The target, an anti-sigma factor antagonist from Streptosporangiales, presents a site of mixed chemistry. Its mostly helical surface sets a tryptophan and several leucines and valines among hydroxyl groups, arginines and an aspartate. A binder must cover the nonpolar side chains while leaving the polar ones either a partner or access to water.

Target sequence: MYVQEVADLDVEVERGGPRARVHVIGELDKLTAPLLKESLTALFAEGRVDVVVDASLLDFCDSSGLWALVEHQRRVSAHAGSLTLVGVHGVLERVLEVTGLKAVFDGVVLA

Starting nanobody (VHH): QVQLVESGGGMVQPGGSLRLSCAASGFTVSDYLVSWVRRAPGKGPEWVSYIFDSGGHTLYADSVKGRFTISRDNAKNTLYLQMNSLKPEDTALYYCARLDDDGSGDLYWGQGTQVTVSS

This is the structural model for those sequences.
């Protein structure tokens, strides 16, 4: 058994229904944002442009994490899609508020 | 220590142009989400434009799209806002702001530079 590296994010995708639900669990930062981008890009390649990101179990978000979400919203919006954030709390809630980026998303639902 | 110093403000006639600068020290501007924010007299903050990372992705408020351009000179560690076709409603104190990435959700601000558009 070996010690795993630090930055922990799990991304779990539910594809049932008209909107894909993406659970982001742990810490979303410069090290882990590529993991989220891969999952979102895969959904986009499948034609899934209506996405709900569930942040109920998200413990941390920085500039890199925030921009990964903004970038994908702009991508799906350009294709008549949407990106809604749900379960928003803690650091993510604060950074959305202080940066004025809450308005970029198609909906922000607090936990 | 993080510092942001805005400059380039002044008085200009409607239809005129100005270029604002934000000199950053204590951090590398290309590593962070950095933005221009303005406060008009008697009003709260309005987020005007954002720029993030080396990819040069930008975002603009609808009120300034097509008239304002955010840019960055990494060699000078400086953020710019080119403002064209200025209107009286653009009159405001303009700041640059950076998100603190330590989980606090705090912002670093400069002192601001005044832009006044009037005949």
């Amino acid at each position: 058994m070996y010690v795993q590296e630090v930055a922990d994010l799990d991304v779990e995708v539910e594809r049932g229904g008209p909107r894909a639900r993406v659970h982001v669990i742990g810490e979303l930062d410069k090290l882990t944002a590529p993991l989220l981008k891969e999952s979102l890009t895969a959904l986009f390649a499948e034609g899934r442009v209506d996405v709900v990101v569930d942040a109920s179990l998200l413990d941390f978000c920085d500039s890199s994490g925030l921009w990964a979400l903004v970038e994908h919203q702009r991508r799906v919006s350009a294709h008549a899609g949407s990106l809604t954030l749900v379960g928003v709390h803690g650091v993510l809630e604060r950074v959305l508020e202080v940066t004025g980026l809450k308005a970029v998303f198609d909906g922000v639902v607090l936990a | 220590q993080v510092q942001l110093v805005e400059s380039g403000g002044g008085m200009v006639q409607p239809g005129g142009s100005l270029r604002l600068s934000c000199a950053a020290s204590g951090f590398t501007v290309s590593d962070y989400l950095v933005s221009w924010v303005r406060r008009a007299p008697g009003k709260g903050p309005e987020w005007v434009s954002y720029i993030f990372d080396s990819g040069g992705h930008t975002l603009y408020a609808d009120s300034v799209k097509g008239r304002f351009t955010i840019s960055r000179d990494n060699a000078k560690n400086t953020l710019y806002l080119q403002m064209n076709s200025l209107k009286p409603e653009d009159t405001a104190l303009y700041y640059c702001a950076r998100l603190d990435d330590d989980g606090s959700g705090d912002l670093y601000w400069g002192q601001g530079t005044q832009v006044t558009v009037s005949s």

All structures and binding outcomes described here are inferred by computation, not measured. Numbering is sequential along each chain and follows no antibody scheme. Each mutant is made from the best nanobody so far, the incumbent, and compared with it.

## Mutant 1

Y50M/H57W/T58W, in the binder's CDR2, ranks far worse than the starting design. M50 lies against target W67 and L101 but lacks tyrosine's hydrogen bond to the target T99 backbone. W57 loses histidine's bond to target E71, and position 58 still only grazes target R74. The pose shifts and binder D106 loses its salt bridge with target R94, but no single mutation can be blamed.

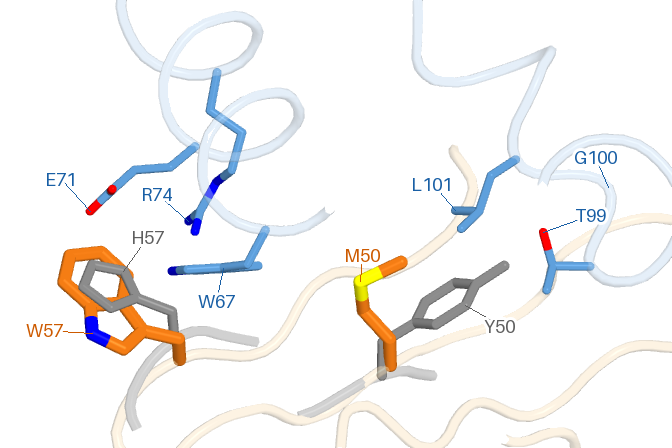
Y50M and H57W are shown with target W67, E71, T99 and L101, with old side chains gray, new ones orange and target residues blue. Only one of the repeated predictions is pictured each time, with dashes for its possible hydrogen bonds; the description keeps to bonds found in a majority of the models.

## Mutant 2

S54D/G103F/S104I ranks worse. In CDR3, F103 meets target D62, S63 and V95 and bonds to target R94 through its backbone, while position 104 loses its own backbone bond to that arginine. D54, in CDR2, hardly reaches target S64. Binder L99 and D101 lose contact with target V95 and D62, respectively, so the new ring may simply displace its neighbors.

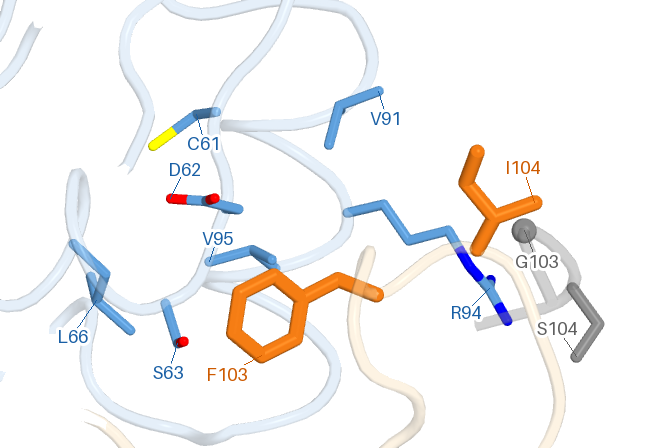
G103F and S104I are shown with target D62, S63, R94 and V95, the old binder overlaid on the new pose.

## Mutant 3

With Y50L/L99Y/S104Y, the binder ranks far worse. The original residues contact target R94, V95, T99 and L101 from CDR2 and CDR3. The mutant cannot be placed reliably on the target, which leaves the cause unresolved.

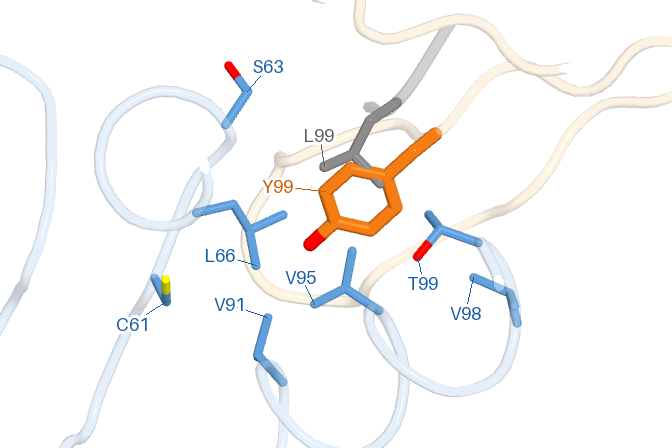
L99Y is shown with target L66, V95 and T99.

## Mutant 4

H57P, in CDR2, ranks worse. Proline keeps the contact with target W67 but cannot replace histidine's hydrogen bond to target E71. That loss or a constrained backbone may outweigh a new contact between binder L59 and target V70.

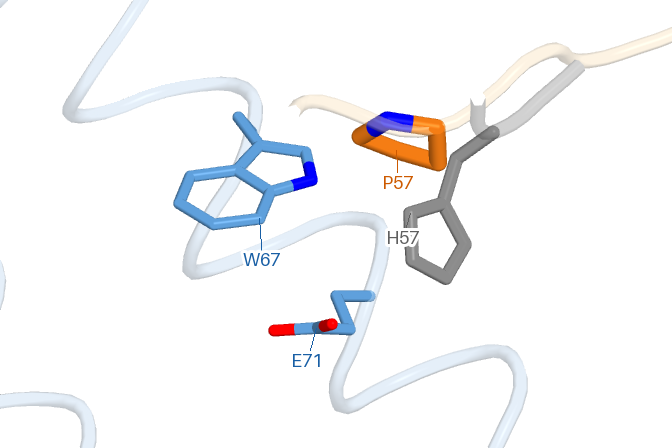
H57P is shown with target W67 and E71.

## Mutant 5

The CDR1 mutation L33V ranks far worse. Leucine rests against target W67, whereas the shorter valine meets target S63. Trading a broad aromatic partner for a small polar one probably leaves less nonpolar surface buried.

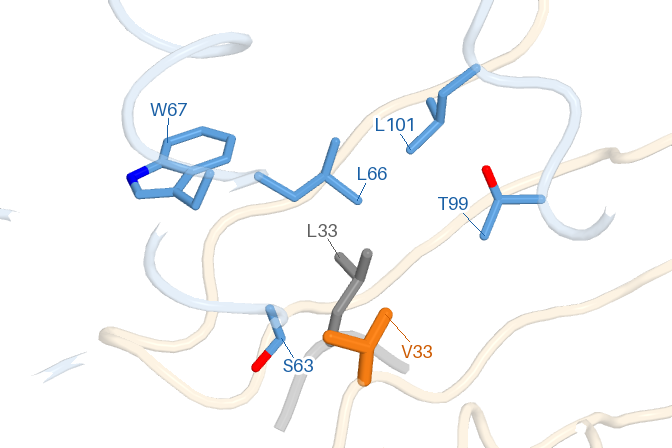
L33V is shown with target S63, L66 and W67.

## Mutant 6

G105L, in CDR3, ranks worse. Glycine's backbone hydrogen bond to target R94 gives way to packing against target R94 and V95. Binder L99 loses contact with that valine, and binder D106 loses its salt bridge, suggesting that leucine's bulk disturbs the loop.

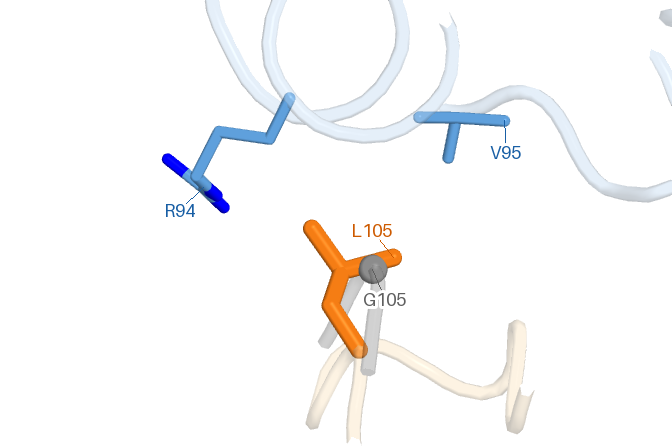
G105L is shown with target R94 and V95.

## Mutant 7

G105A ranks better and becomes the incumbent. Like leucine, alanine trades the backbone bond for packing against target R94 and V95, and binder L99 again loses its valine contact. Here the D106 salt bridge is not among the losses. A methyl group plausibly fills the space with less disturbance to CDR3.

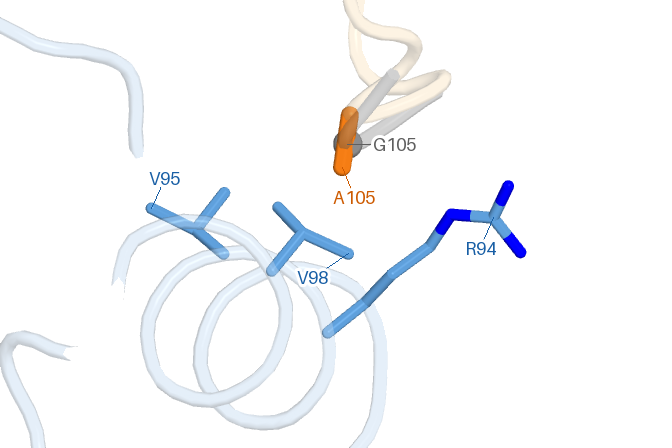
G105A is shown with target R94, V95 and V98.

## Mutant 8

H57P, now alongside A105, ranks far worse. Both histidine and proline lie against target W67, and this incumbent already lacks the bond to target E71. The contacts do not explain the drop.

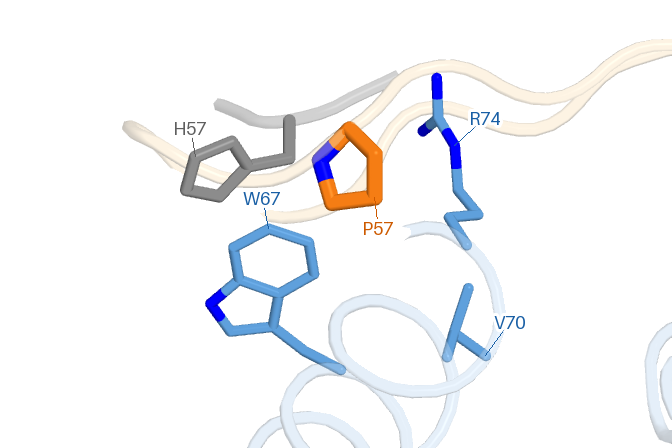
H57P is shown with target W67, V70 and R74.

## Mutant 9

The CDR2 mutation F52L ranks worse. Phenylalanine spans target L66 and W67, but leucine reaches only the tryptophan, and binder L59 loses touch with target V70. The larger, flat ring seems to cover this patch more fully.

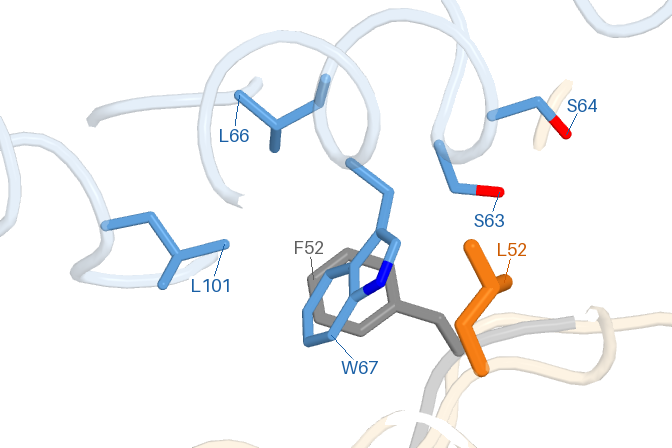
F52L is shown with target L66 and W67.

## Mutant 10

D53L/S54D/H57P ranks better, and all three CDR2 mutations carry forward. D53's hydrogen bonds to target S63 and S64 are exchanged for leucine packing against target S63 and W67. Position 54 loses its bond to target S64 and only brushes the tryptophan, against which P57 still rests. Binder F52 gains target V70. Broader nonpolar coverage may repay the lost bonds, though this comparison cannot divide the credit.

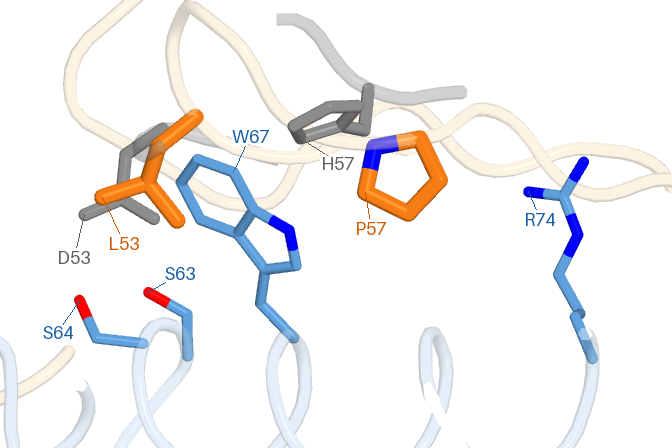
D53L and H57P are shown with target S63, S64 and W67.

## Mutant 11

With D106Y, in CDR3, the binder ranks better and replaces the incumbent. By this stage D106 has no lasting contact with the target, and tyrosine makes none either, so the contacts leave the gain unexplained.

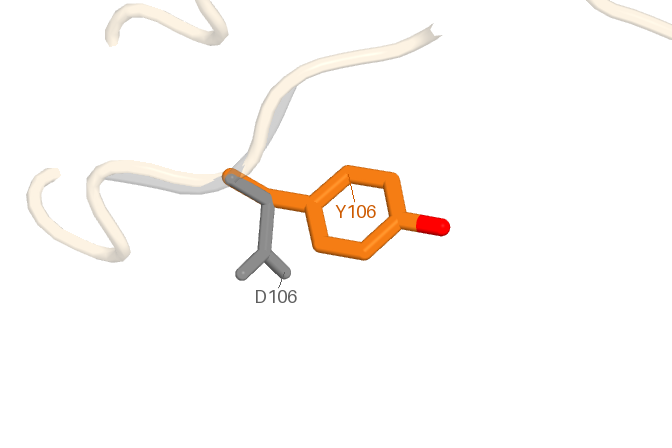
D106Y is shown, with no target residue near enough to draw.

## Mutant 12

D54F/D101N/L107Y ranks far worse and yields no dependable complex. In the incumbent, D54 is peripheral, D101 hydrogen-bonds to target S63, and L107 covers target V98. Asparagine would remove the like-charge pairing of binder D101 with target D62, but its effect cannot be separated from those of the two new rings.

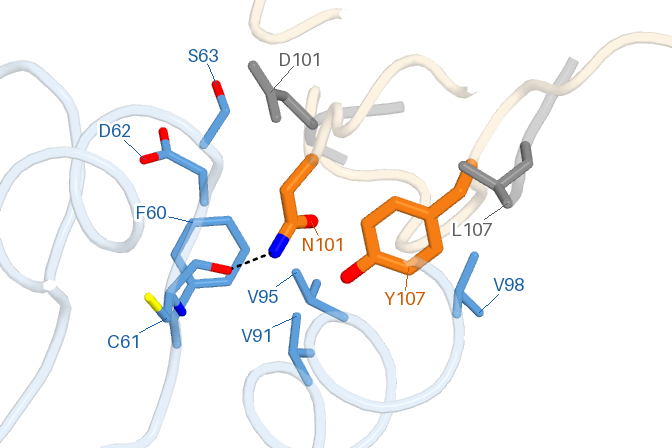
D101N and L107Y are shown with target D62, S63 and V98.

## Mutant 13

G103Y, in CDR3, ranks far worse. The incumbent's glycine bonds to target R94 through its backbone, while the mutant's placement is uncertain. Together with the earlier mutant containing F103, this suggests that the loop accommodates a ring poorly here.

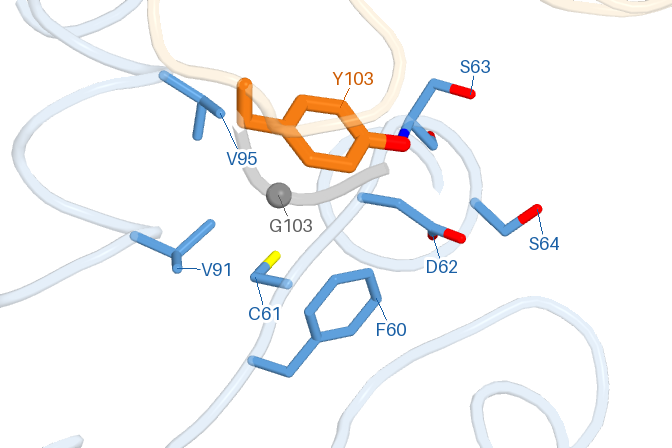
G103Y is overlaid on the earlier design's pose, with target F60, D62, V91 and V95.

## Mutant 14

The CDR3 mutation L107D ranks far worse. Leucine makes a nonpolar contact with target V98, and with aspartate no convincing binding arrangement emerges. Burying a carboxylate against valine would probably cost hydration without supplying a polar partner.

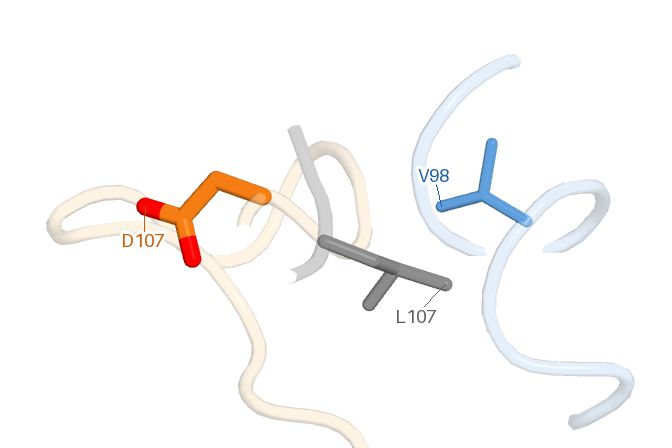
L107D is overlaid on the earlier design's pose, with target V98.

## Mutant 15

With D54F/T58Q/L59Y, in CDR2, the binder ranks far worse. The incumbent's T58 backbone bonds to target R74, and L59 lies against target V70 and R74. The mutant has no trustworthy pose, so crowding by the larger side chains is only a possible explanation.

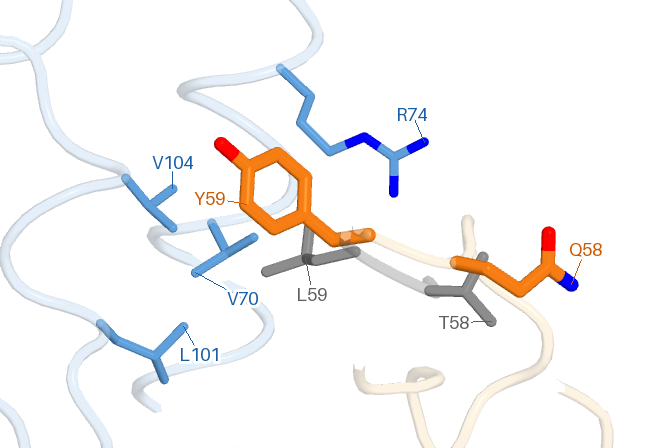
T58Q and L59Y are overlaid on the earlier design's pose, with target V70, R74, L101 and V104.

## Mutant 16

Y50T ranks far worse. This CDR2 tyrosine hydrogen-bonds to the target backbone at T99 and G100 and sits against target T99 and L101. The mutant cannot be positioned with confidence, and threonine is probably too short for either role. The earlier mutants containing M50 and L50 are also consistent with a need for both ring and hydroxyl.

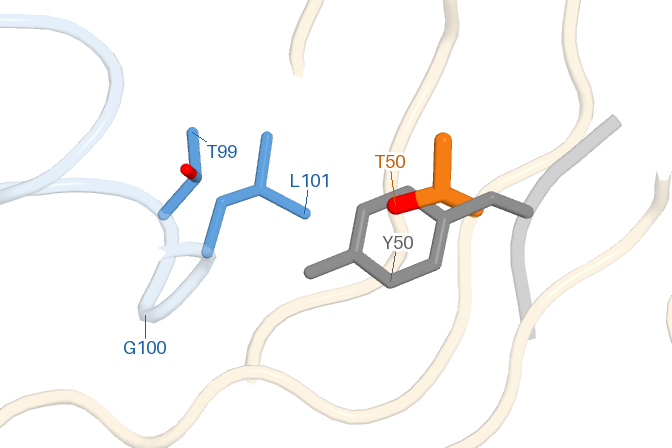
Y50T is shown with target T99, G100 and L101.

## Mutant 17

L53D, which restores the starting residue, ranks far worse. Aspartate stays against target W67 but loses target S63 and does not recover its earlier hydrogen bonds. This isolates leucine's value in the present CDR2, probably because a hydrocarbon suits the tryptophan better than a charge does.

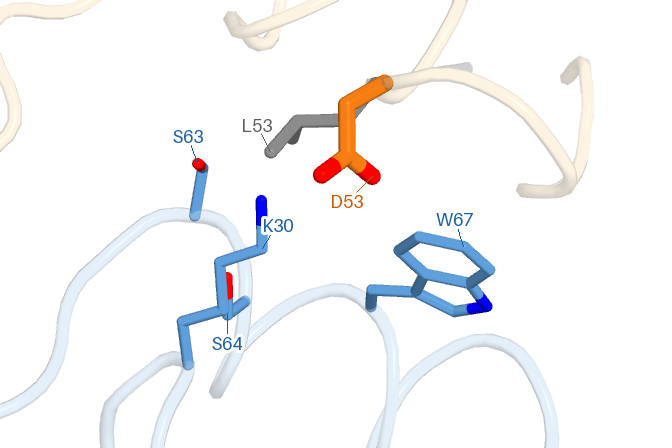
L53D is shown with target S63, S64 and W67.

## The resulting design

The best design carries D53L/S54D/H57P/G105A/D106Y. It ranks far better than the start, and its interface is predicted with confidence.

Final sequence: QVQLVESGGGMVQPGGSLRLSCAASGFTVSDYLVSWVRRAPGKGPEWVSYIFLDGGPTLYADSVKGRFTISRDNAKNTLYLQMNSLKPEDTALYYCARLDDDGSAYLYWGQGTQVTVSS

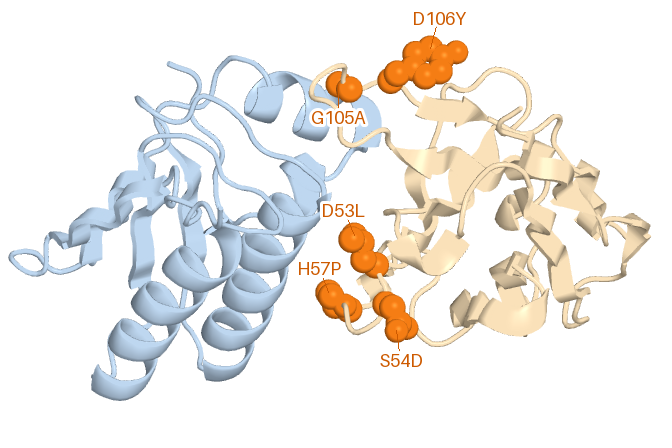
The final complex is shown with the target pale blue, the binder pale orange and side chains that differ from the start as orange spheres.

The predictions favor nonpolar coverage around target W67 and V70, supplied by binder F52, L53, P57 and L59. Phenylalanine is preferred to leucine at 52, and leucine to valine at 33 in the starting design. Proline at 57 appears in an improvement only together with L53 and D54.

Along target residues 94 to 101, the favored binder has tyrosine at 50 to bond with the backbone, a small alanine at 105 and a nonpolar leucine at 107. Binder W47 and L99 add packing there. Elsewhere, binder D101 bonds to target S63 and the binder T58 backbone to target R74, although none of these four positions is tested alone. Tyrosine is favored at 106 without a steady target contact.

The modelled preferences argue against bulk at binder 103 and 105, aspartate in place of L53 or L107, and loss of the rings at 50 and 52. They favor a binder that covers the nonpolar patches, keeps its hydrogen bonds to the target backbone and stays small where CDR3 passes target R94.